# Changing a nanobody against a bacterial DUF2442 domain-containing protein

The target is a bacterial DUF2442 domain-containing protein, possibly a single domain of it: MLHITSAKYLSGYKLWIAFDDGTSGEVDLANELKGSMFEPLKDLAEFQNVSVDPELETIVWPNGADLAPEFLKALQSKQSV

The starting binder is a nanobody, numbered sequentially like the target: QVQLVQSGGGLVQAGGSLRLSCAASVRDLSGYMMGWYRQAPGKQRELVADITQGGSTDYADSGKGRFTISRDNAKNTVYLQMNRLKPEDTAVYYCHALNARSPSGEAWGQGTQVTVSS

Folding the sequences together gives this model.
Amino acid sequence: MLHITSAKYLSGYKLWIAFDDGTSGEVDLANELKGSMFEPLKDLAEFQNVSVDPELETIVWPNGADLAPEFLKALQSKQSV
Amino acid sequence: QVQLVQSGGGLVQAGGSLRLSCAASVRDLSGYMMGWYRQAPGKQRELVADITQGGSTDYADSGKGRFTISRDNAKNTVYLQMNRLKPEDTAVYYCHALNARSPSGEAWGQGTQVTVSS
Repeated sequence: MLHITSAKYLSGYKLWIAFDDGTSGEVDLANELKGSMFEPLKDLAEFQNVSVDPELETIVWPNGADLAPEFLKALQSKQSV
Repeated sequence: QVQLVQSGGGLVQAGGSLRLSCAASVRDLSGYMMGWYRQAPGKQRELVADITQGGSTDYADSGKGRFTISRDNAKNTVYLQMNRLKPEDTAVYYCHALNARSPSGEAWGQGTQVTVSS
């Protein structure tokens, strides 16, 4: 099972994500903030409040939004050239 | 648990078009990254196209410019429009769904045969 070990805000809607498989990379979430749970995160002040939840072992925001590690890995891979 | 039911496919002559459909069992597909993969005899399953929950698309070089992935969240359905088909596009095509939120999960459709005759 893939887990997130750390997350760091970079700029815009970009994060640096580290996984427990030893890989890390940038993900851009600008086009992924859709739906009632994610719409509030378009406010960059709210977006920057991301953290790694020690129980879920993935990124979460204070409003309860989360994203699965497997999705973040898939997105990071697509965005890498 | 997501169930994916595919339709479309079949036999078509080279140069022709087909549209594949994949209907999902969930109430809200909008939280899923959707994709199409294909597997020809004796080859590994390969990505054809995918579309993120936010609508960002990506295409394999083999179908770029000829294939279009789209989603209709109101109908919980994803489509692959395939134009200017070639014999090398002959394969079983599989729909794929990946949950973007926790808990993670994925599902595969049953597969749809596409055969392109010369």

All structures and binding outcomes here are computed predictions, and none comes from an experiment.

## Step 1: Q53E + R101K

In the binder's CDR2, Q53 hydrogen-bonds to the backbone of target E32 and rests against F71. In CDR3, R101 lies against target F38 and forms a salt bridge with D66. With Q53E + R101K, the target is predicted to find the binder a far looser partner, so the starting design remains the running best.

No reliable binding pose emerges. Glutamate may be repelled by target E32, and lysine lacks arginine's broad hydrogen-bonding tip, but the effects cannot be separated.

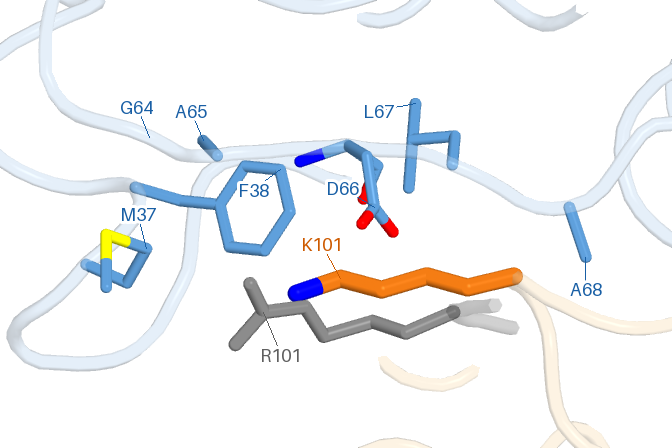
R101K laid onto the earlier pose near target F38 and D66, with the old side chain gray, the new one orange and target residues blue. In every panel, a dashed line is a polar contact in that particular model; the text counts only contacts that most of the models share.

## Step 2: S56V

Binder S56, in CDR2, only grazes target N31, E32 and K78. S56V makes predicted binding stronger and joins the running best.

Valine settles against target N31. Its branched, nonpolar side chain probably covers surface that serine leaves exposed.

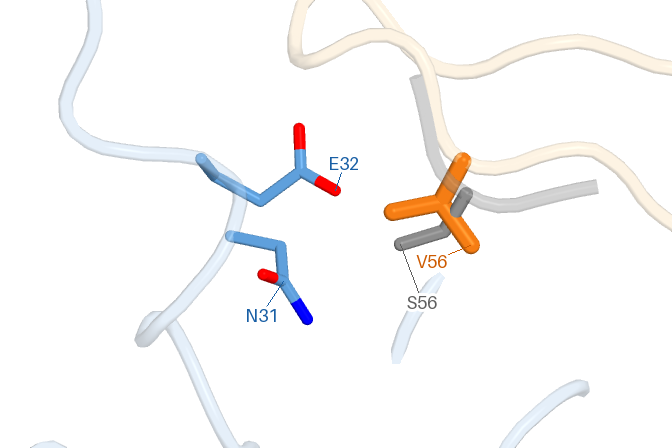
S56V beside target N31 and E32.

## Step 3: A100M + R101L

In CDR3, A100 touches target F71 and makes a backbone hydrogen bond with A68, while R101 engages target F38 and D66. The predicted affinity of this variant comes out far behind the running best, and both changes are dropped.

Methionine keeps the backbone bond and reaches target L67. Leucine still meets F38 but cannot form the salt bridge, and binder M33 and Q53 lose F71. Lost charge pairing, crowding at position 100 or both could be responsible.

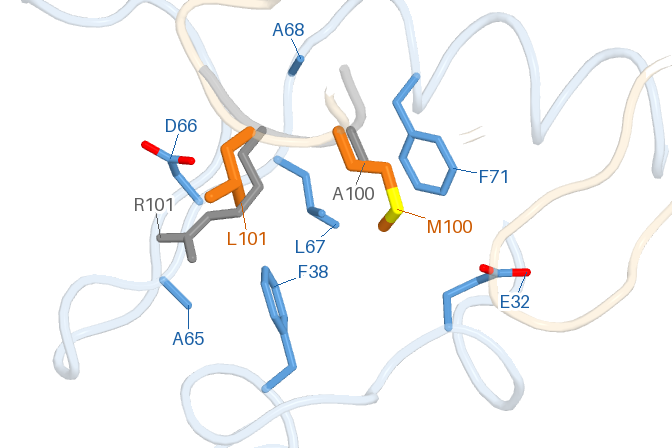
A100M + R101L among target F38, D66, L67, A68 and F71.

## Step 4: S104F

Binder S104, in CDR3, sits against target E70 and hydrogen-bonds to it. For the S104F variant, predicted affinity falls sharply, so serine stays.

Phenylalanine still touches E70 but has no hydroxyl to offer. Covering a carboxylate with a nonpolar ring probably costs more than the new contacts elsewhere in CDR3 repay.

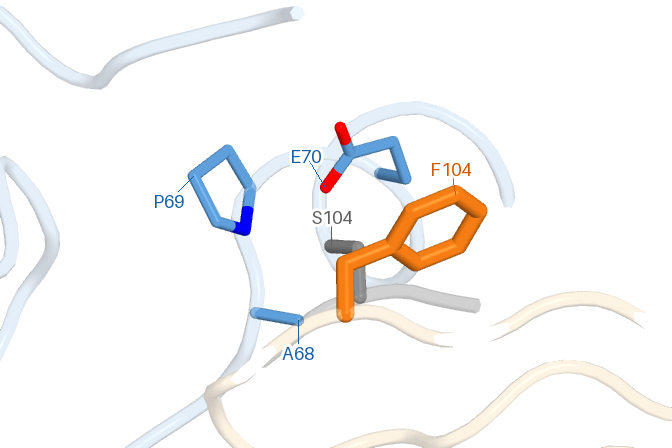
S104F near target A68, P69 and E70.

## Step 5: T52N

Binder T52, in CDR2, both packs against target E32 and hydrogen-bonds to it. The complex bearing T52N is predicted to be much looser than with the running best, and the change is discarded.

The binder finds no dependable pose. Asparagine can also form hydrogen bonds, so threonine's shape or nonpolar methyl group may be what it fails to replace.

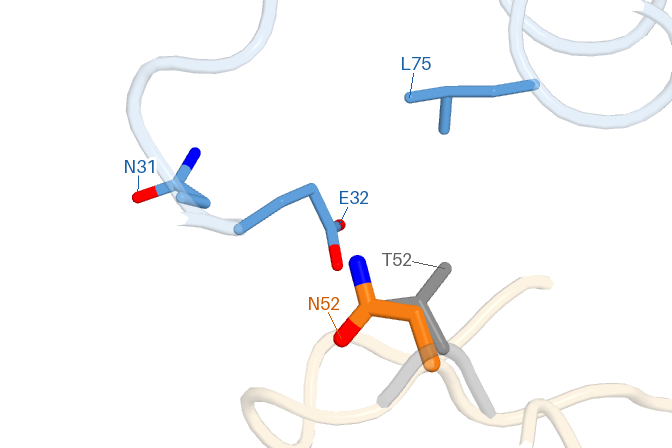
T52N laid onto the earlier pose near target N31, E32 and L75.

## Step 6: N99L

Binder N99, in CDR3, makes only glancing contact with target A68 and F71. If N99L is engineered in, the target is expected to find the binder a tighter partner. This becomes the running best, carrying S56V along.

The pose shifts as leucine nestles against target F38, L67 and F71, and its backbone hydrogen-bonds to that of A68. Binder T52 trades target E32 for K78. Burying leucine in this hydrophobic patch probably outweighs the lost hydrogen bond to E32.

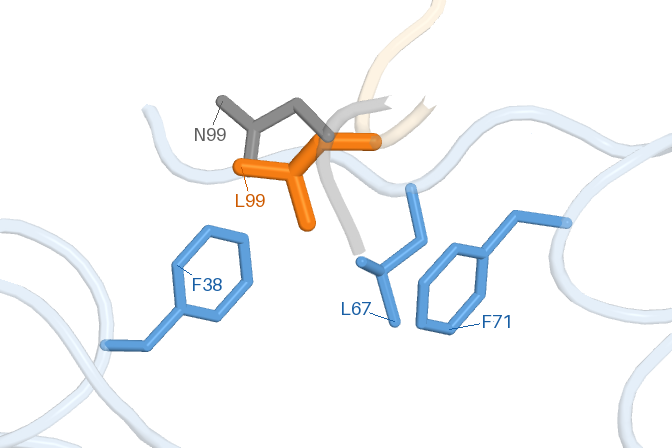
N99L among target F38, L67 and F71, with the old binder laid onto the new pose.

## Step 7: M33A

Binder M33, in CDR1, lies along a target helix at F71, A74 and L75. M33A makes predicted binding much weaker, so methionine is kept.

The variant has no trustworthy pose. Alanine is presumably too short to cover this nonpolar face of the helix.

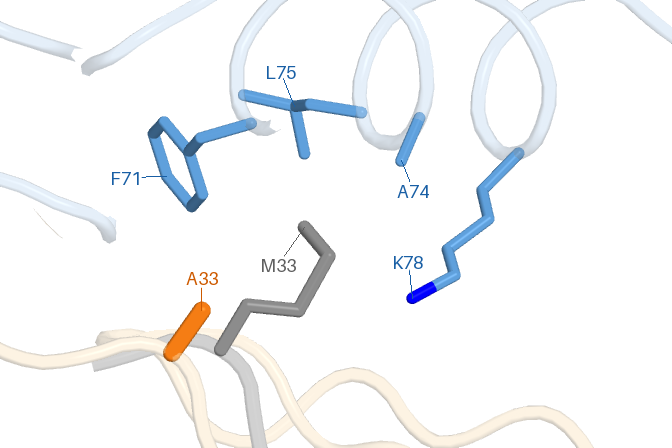
M33A facing target F71, A74, L75 and K78.

## Step 8: G31K + S102R

Binder G31, in CDR1, skims target E32, K34 and F71. S102, in CDR3, hydrogen-bonds to target D66 through both backbone and hydroxyl. Set against the running best, the variant's computed affinity comes out far behind, and neither change is kept.

Lysine finds no lasting partner. Arginine keeps the backbone bond to D66 and reaches the backbones of target L2 and L56, but the hydroxyl bond is gone. The pose also shifts, and binder M33 loses target A74 and L75. Either long side chain may be displacing the binder from the helix.

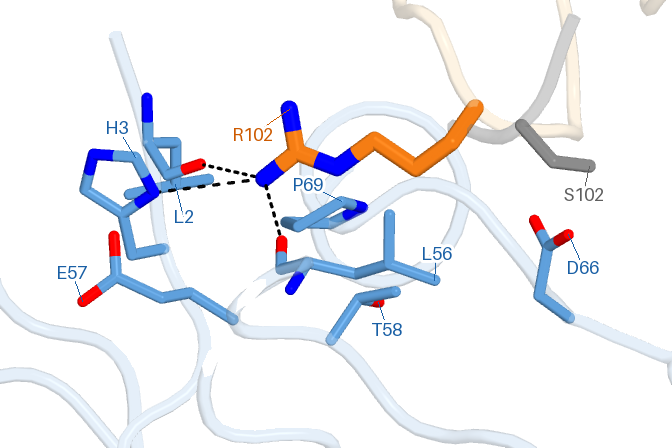
S102R near target L2, L56, D66 and P69.

## Step 9: D58F

Binder D58, in CDR2, rests against target K78. For the D58F variant, expected affinity drops steeply, leaving the running best unchanged.

No convincing pose remains. Aspartate's negative charge probably suits the neighboring lysine, whereas phenylalanine is uncharged and much bulkier.

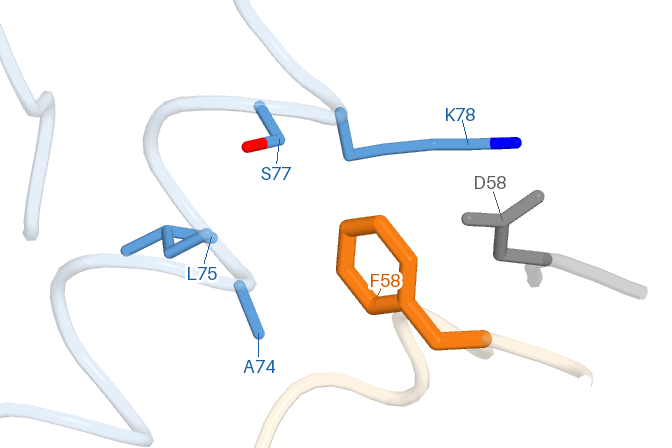
D58F near target A74, L75, S77 and K78.

## Step 10: D50S + G54Q

In CDR2, D50 forms a salt bridge with target K78, and G54 brushes target N31 and E32. The complex bearing D50S + G54Q is predicted to be far looser, so both changes are set aside.

The binder has no reliable placement. Serine cannot supply the salt bridge, and glutamine may strain a turn that suits glycine, though neither is tested alone.

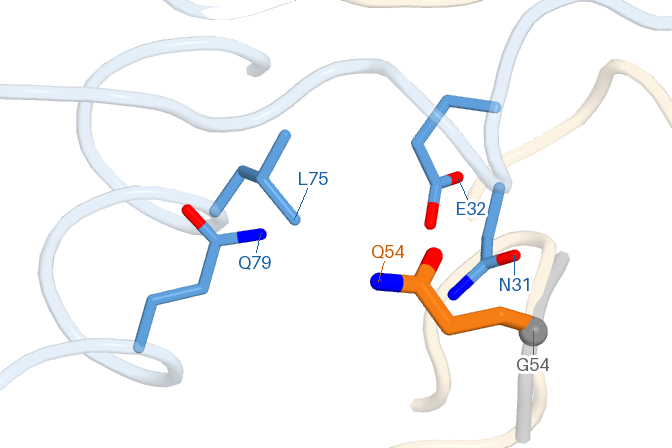
G54Q laid onto the earlier pose near target N31, E32, L75 and Q79.

## Step 11: L98F

Binder L98, in CDR3, fits against target A68, E70 and F71. With L98F, the target is predicted to find the binder a looser partner, and leucine stays.

Phenylalanine touches the same residues. Although CDR2 gains contacts, binder M33 loses target F71 and L75, and binder L99 loses target F38. The larger ring seems to disturb its neighbors' hydrophobic packing.

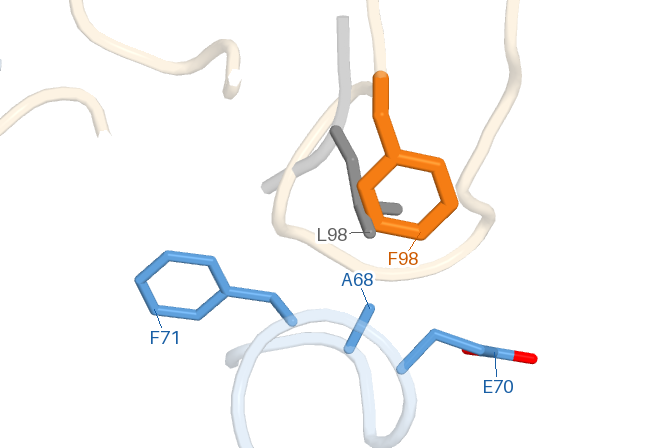
L98F against target A68, E70 and F71.

## Step 12: Y32W + T52L

Binder Y32, in CDR1, hardly touches target F71, while T52 now rests on target K78. Y32W + T52L makes predicted binding stronger, and both changes enter the running best.

Tryptophan has no steady target contact, and leucine meets K78 as threonine did. Binder M33 loses target L75, and binder L99 loses target F71, so the contacts do not explain the gain. Leucine may cover the lysine's hydrocarbon stem better, or tryptophan may steady CDR1, but neither can be credited alone.

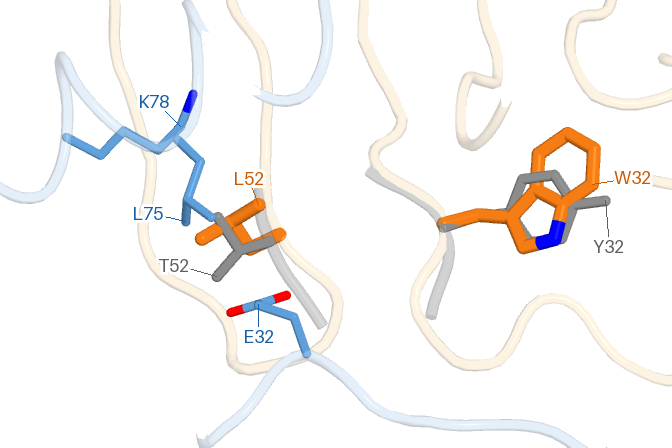
Y32W + T52L with target E32, L75 and K78.

## Step 13: A100K

Binder A100 now sits against target D66. The modelled affinity of the A100K variant comes out far behind the running best, so alanine remains.

The pose shifts, with lysine forming a salt bridge to target E32 and touching L67 and F71. Meanwhile binder V56, L98 and L99 lose target K78, A68 and F38, respectively. The long side chain appears to make its new contacts at the expense of more valuable packing.

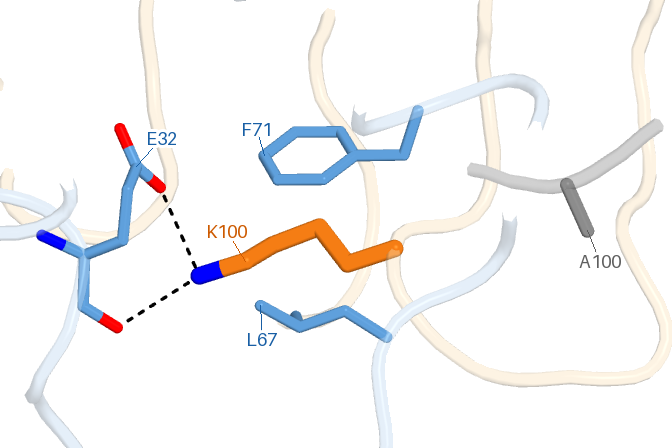
A100K near target E32, L67 and F71, with the old binder laid onto the new pose.

## Step 14: A100G

This change removes the methyl group from binder A100, beside target D66. For the A100G variant, predicted affinity stays about level, and the running best keeps alanine.

Glycine only grazes target D66, L67 and A68, while binder R101 trades target L56 for A68. The methyl apparently adds little. Together with the methionine and lysine variants, this suggests that position 100 mainly needs to be small.

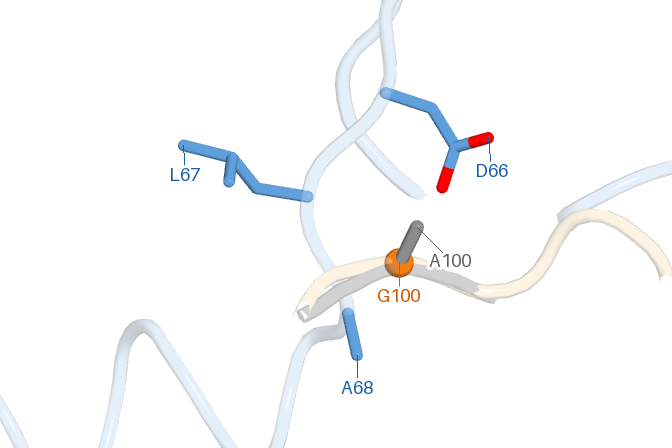
A100G beside target D66, L67 and A68.

## Step 15: L52T + L99V

Binder L52 rests on target K78. L99 lies against target F38 and L67 and makes a backbone hydrogen bond with A68. The complex bearing L52T + L99V is predicted to be much looser, so both leucines stay.

The pose shifts, and threonine regains its hydrogen bond to target E32, while valine scarcely reaches A68. Valine is plausibly too short for the hydrophobic patch, though the change at position 52 may share the cost.

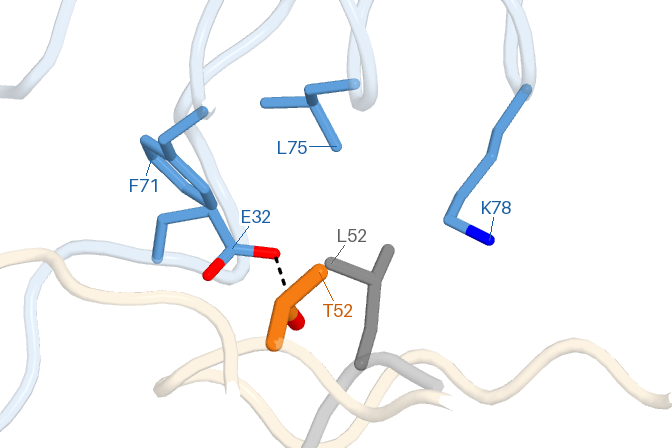
L52T near target E32, F71, L75 and K78.

## Step 16: G31D + D58T

Binder G31 lightly touches target E32, K34 and F71, and binder D58 leans on target K78. If G31D + D58T is introduced, the target is expected to find the binder a far looser partner. Neither change is retained.

No dependable pose is found. Threonine, like phenylalanine earlier, removes the negative charge beside K78, and aspartate at position 31 could repel target E32. Either might account for the loss.

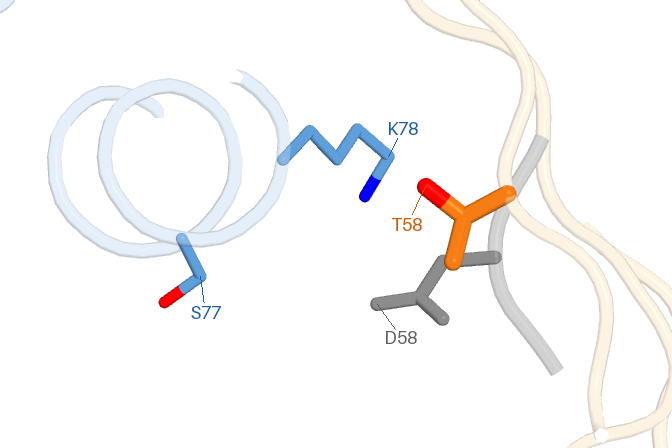
D58T beside target S77 and K78.

## What the target wants from a binder

The best design overall comes from step 12 and carries Y32W + T52L + S56V + N99L. It has a confidently modelled interface and is predicted to bind far more strongly than the starting nanobody.

Its sequence is: QVQLVQSGGGLVQAGGSLRLSCAASVRDLSGWMMGWYRQAPGKQRELVADILQGGVTDYADSGKGRFTISRDNAKNTVYLQMNRLKPEDTAVYYCHALLARSPSGEAWGQGTQVTVSS

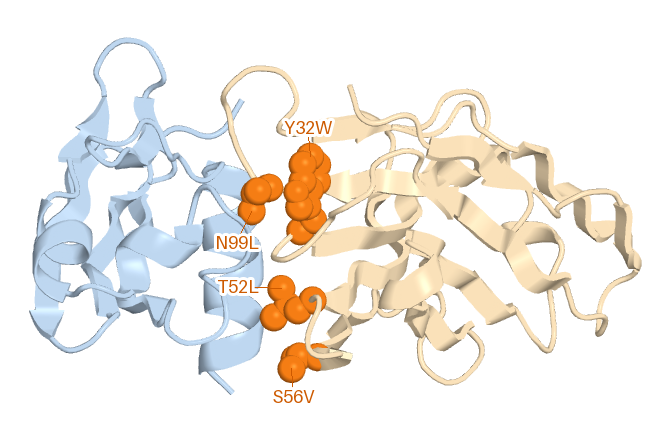
The final complex, with the target pale blue, the binder pale orange and side chains that differ from the start as orange spheres.

The predictions favor well-fitted nonpolar side chains over the target's hydrophobic surface. Binder L99 covers target F38 and L67 and bonds to the A68 backbone, binder L98 meets target A68, E70 and F71, and binder M33 covers target F71 and A74. Size matters in both directions, since alanine at 33 and phenylalanine at 98 each lower predicted affinity.

Around target K78, the predictions favor both negative charge and nonpolar packing. Binder D50 supplies the salt bridge with D58 alongside, while L52 and V56 pack against the lysine. W32 arrives together with L52, and its own contribution is unknown.

The target's acidic D66 and E70 appear to suit hydrogen-bond donors. In the final model, binder S102 bonds to D66, and binder R101 pairs with E70 while reaching target M1, L2, L56 and P69. Between these residues and the leucines, position 100 is best left as alanine or glycine.

The predictions argue against a long side chain at binder position 100, an aromatic ring at 104, asparagine at 52 and loss of the acid at 58. Replacing G31, D50, Q53, G54, R101 or S102 also looks risky, though these are changed only in pairs. Above all, the predictions favor preserving the hydrophobic packing, even when disturbing it would bring a new salt bridge or hydrogen bond.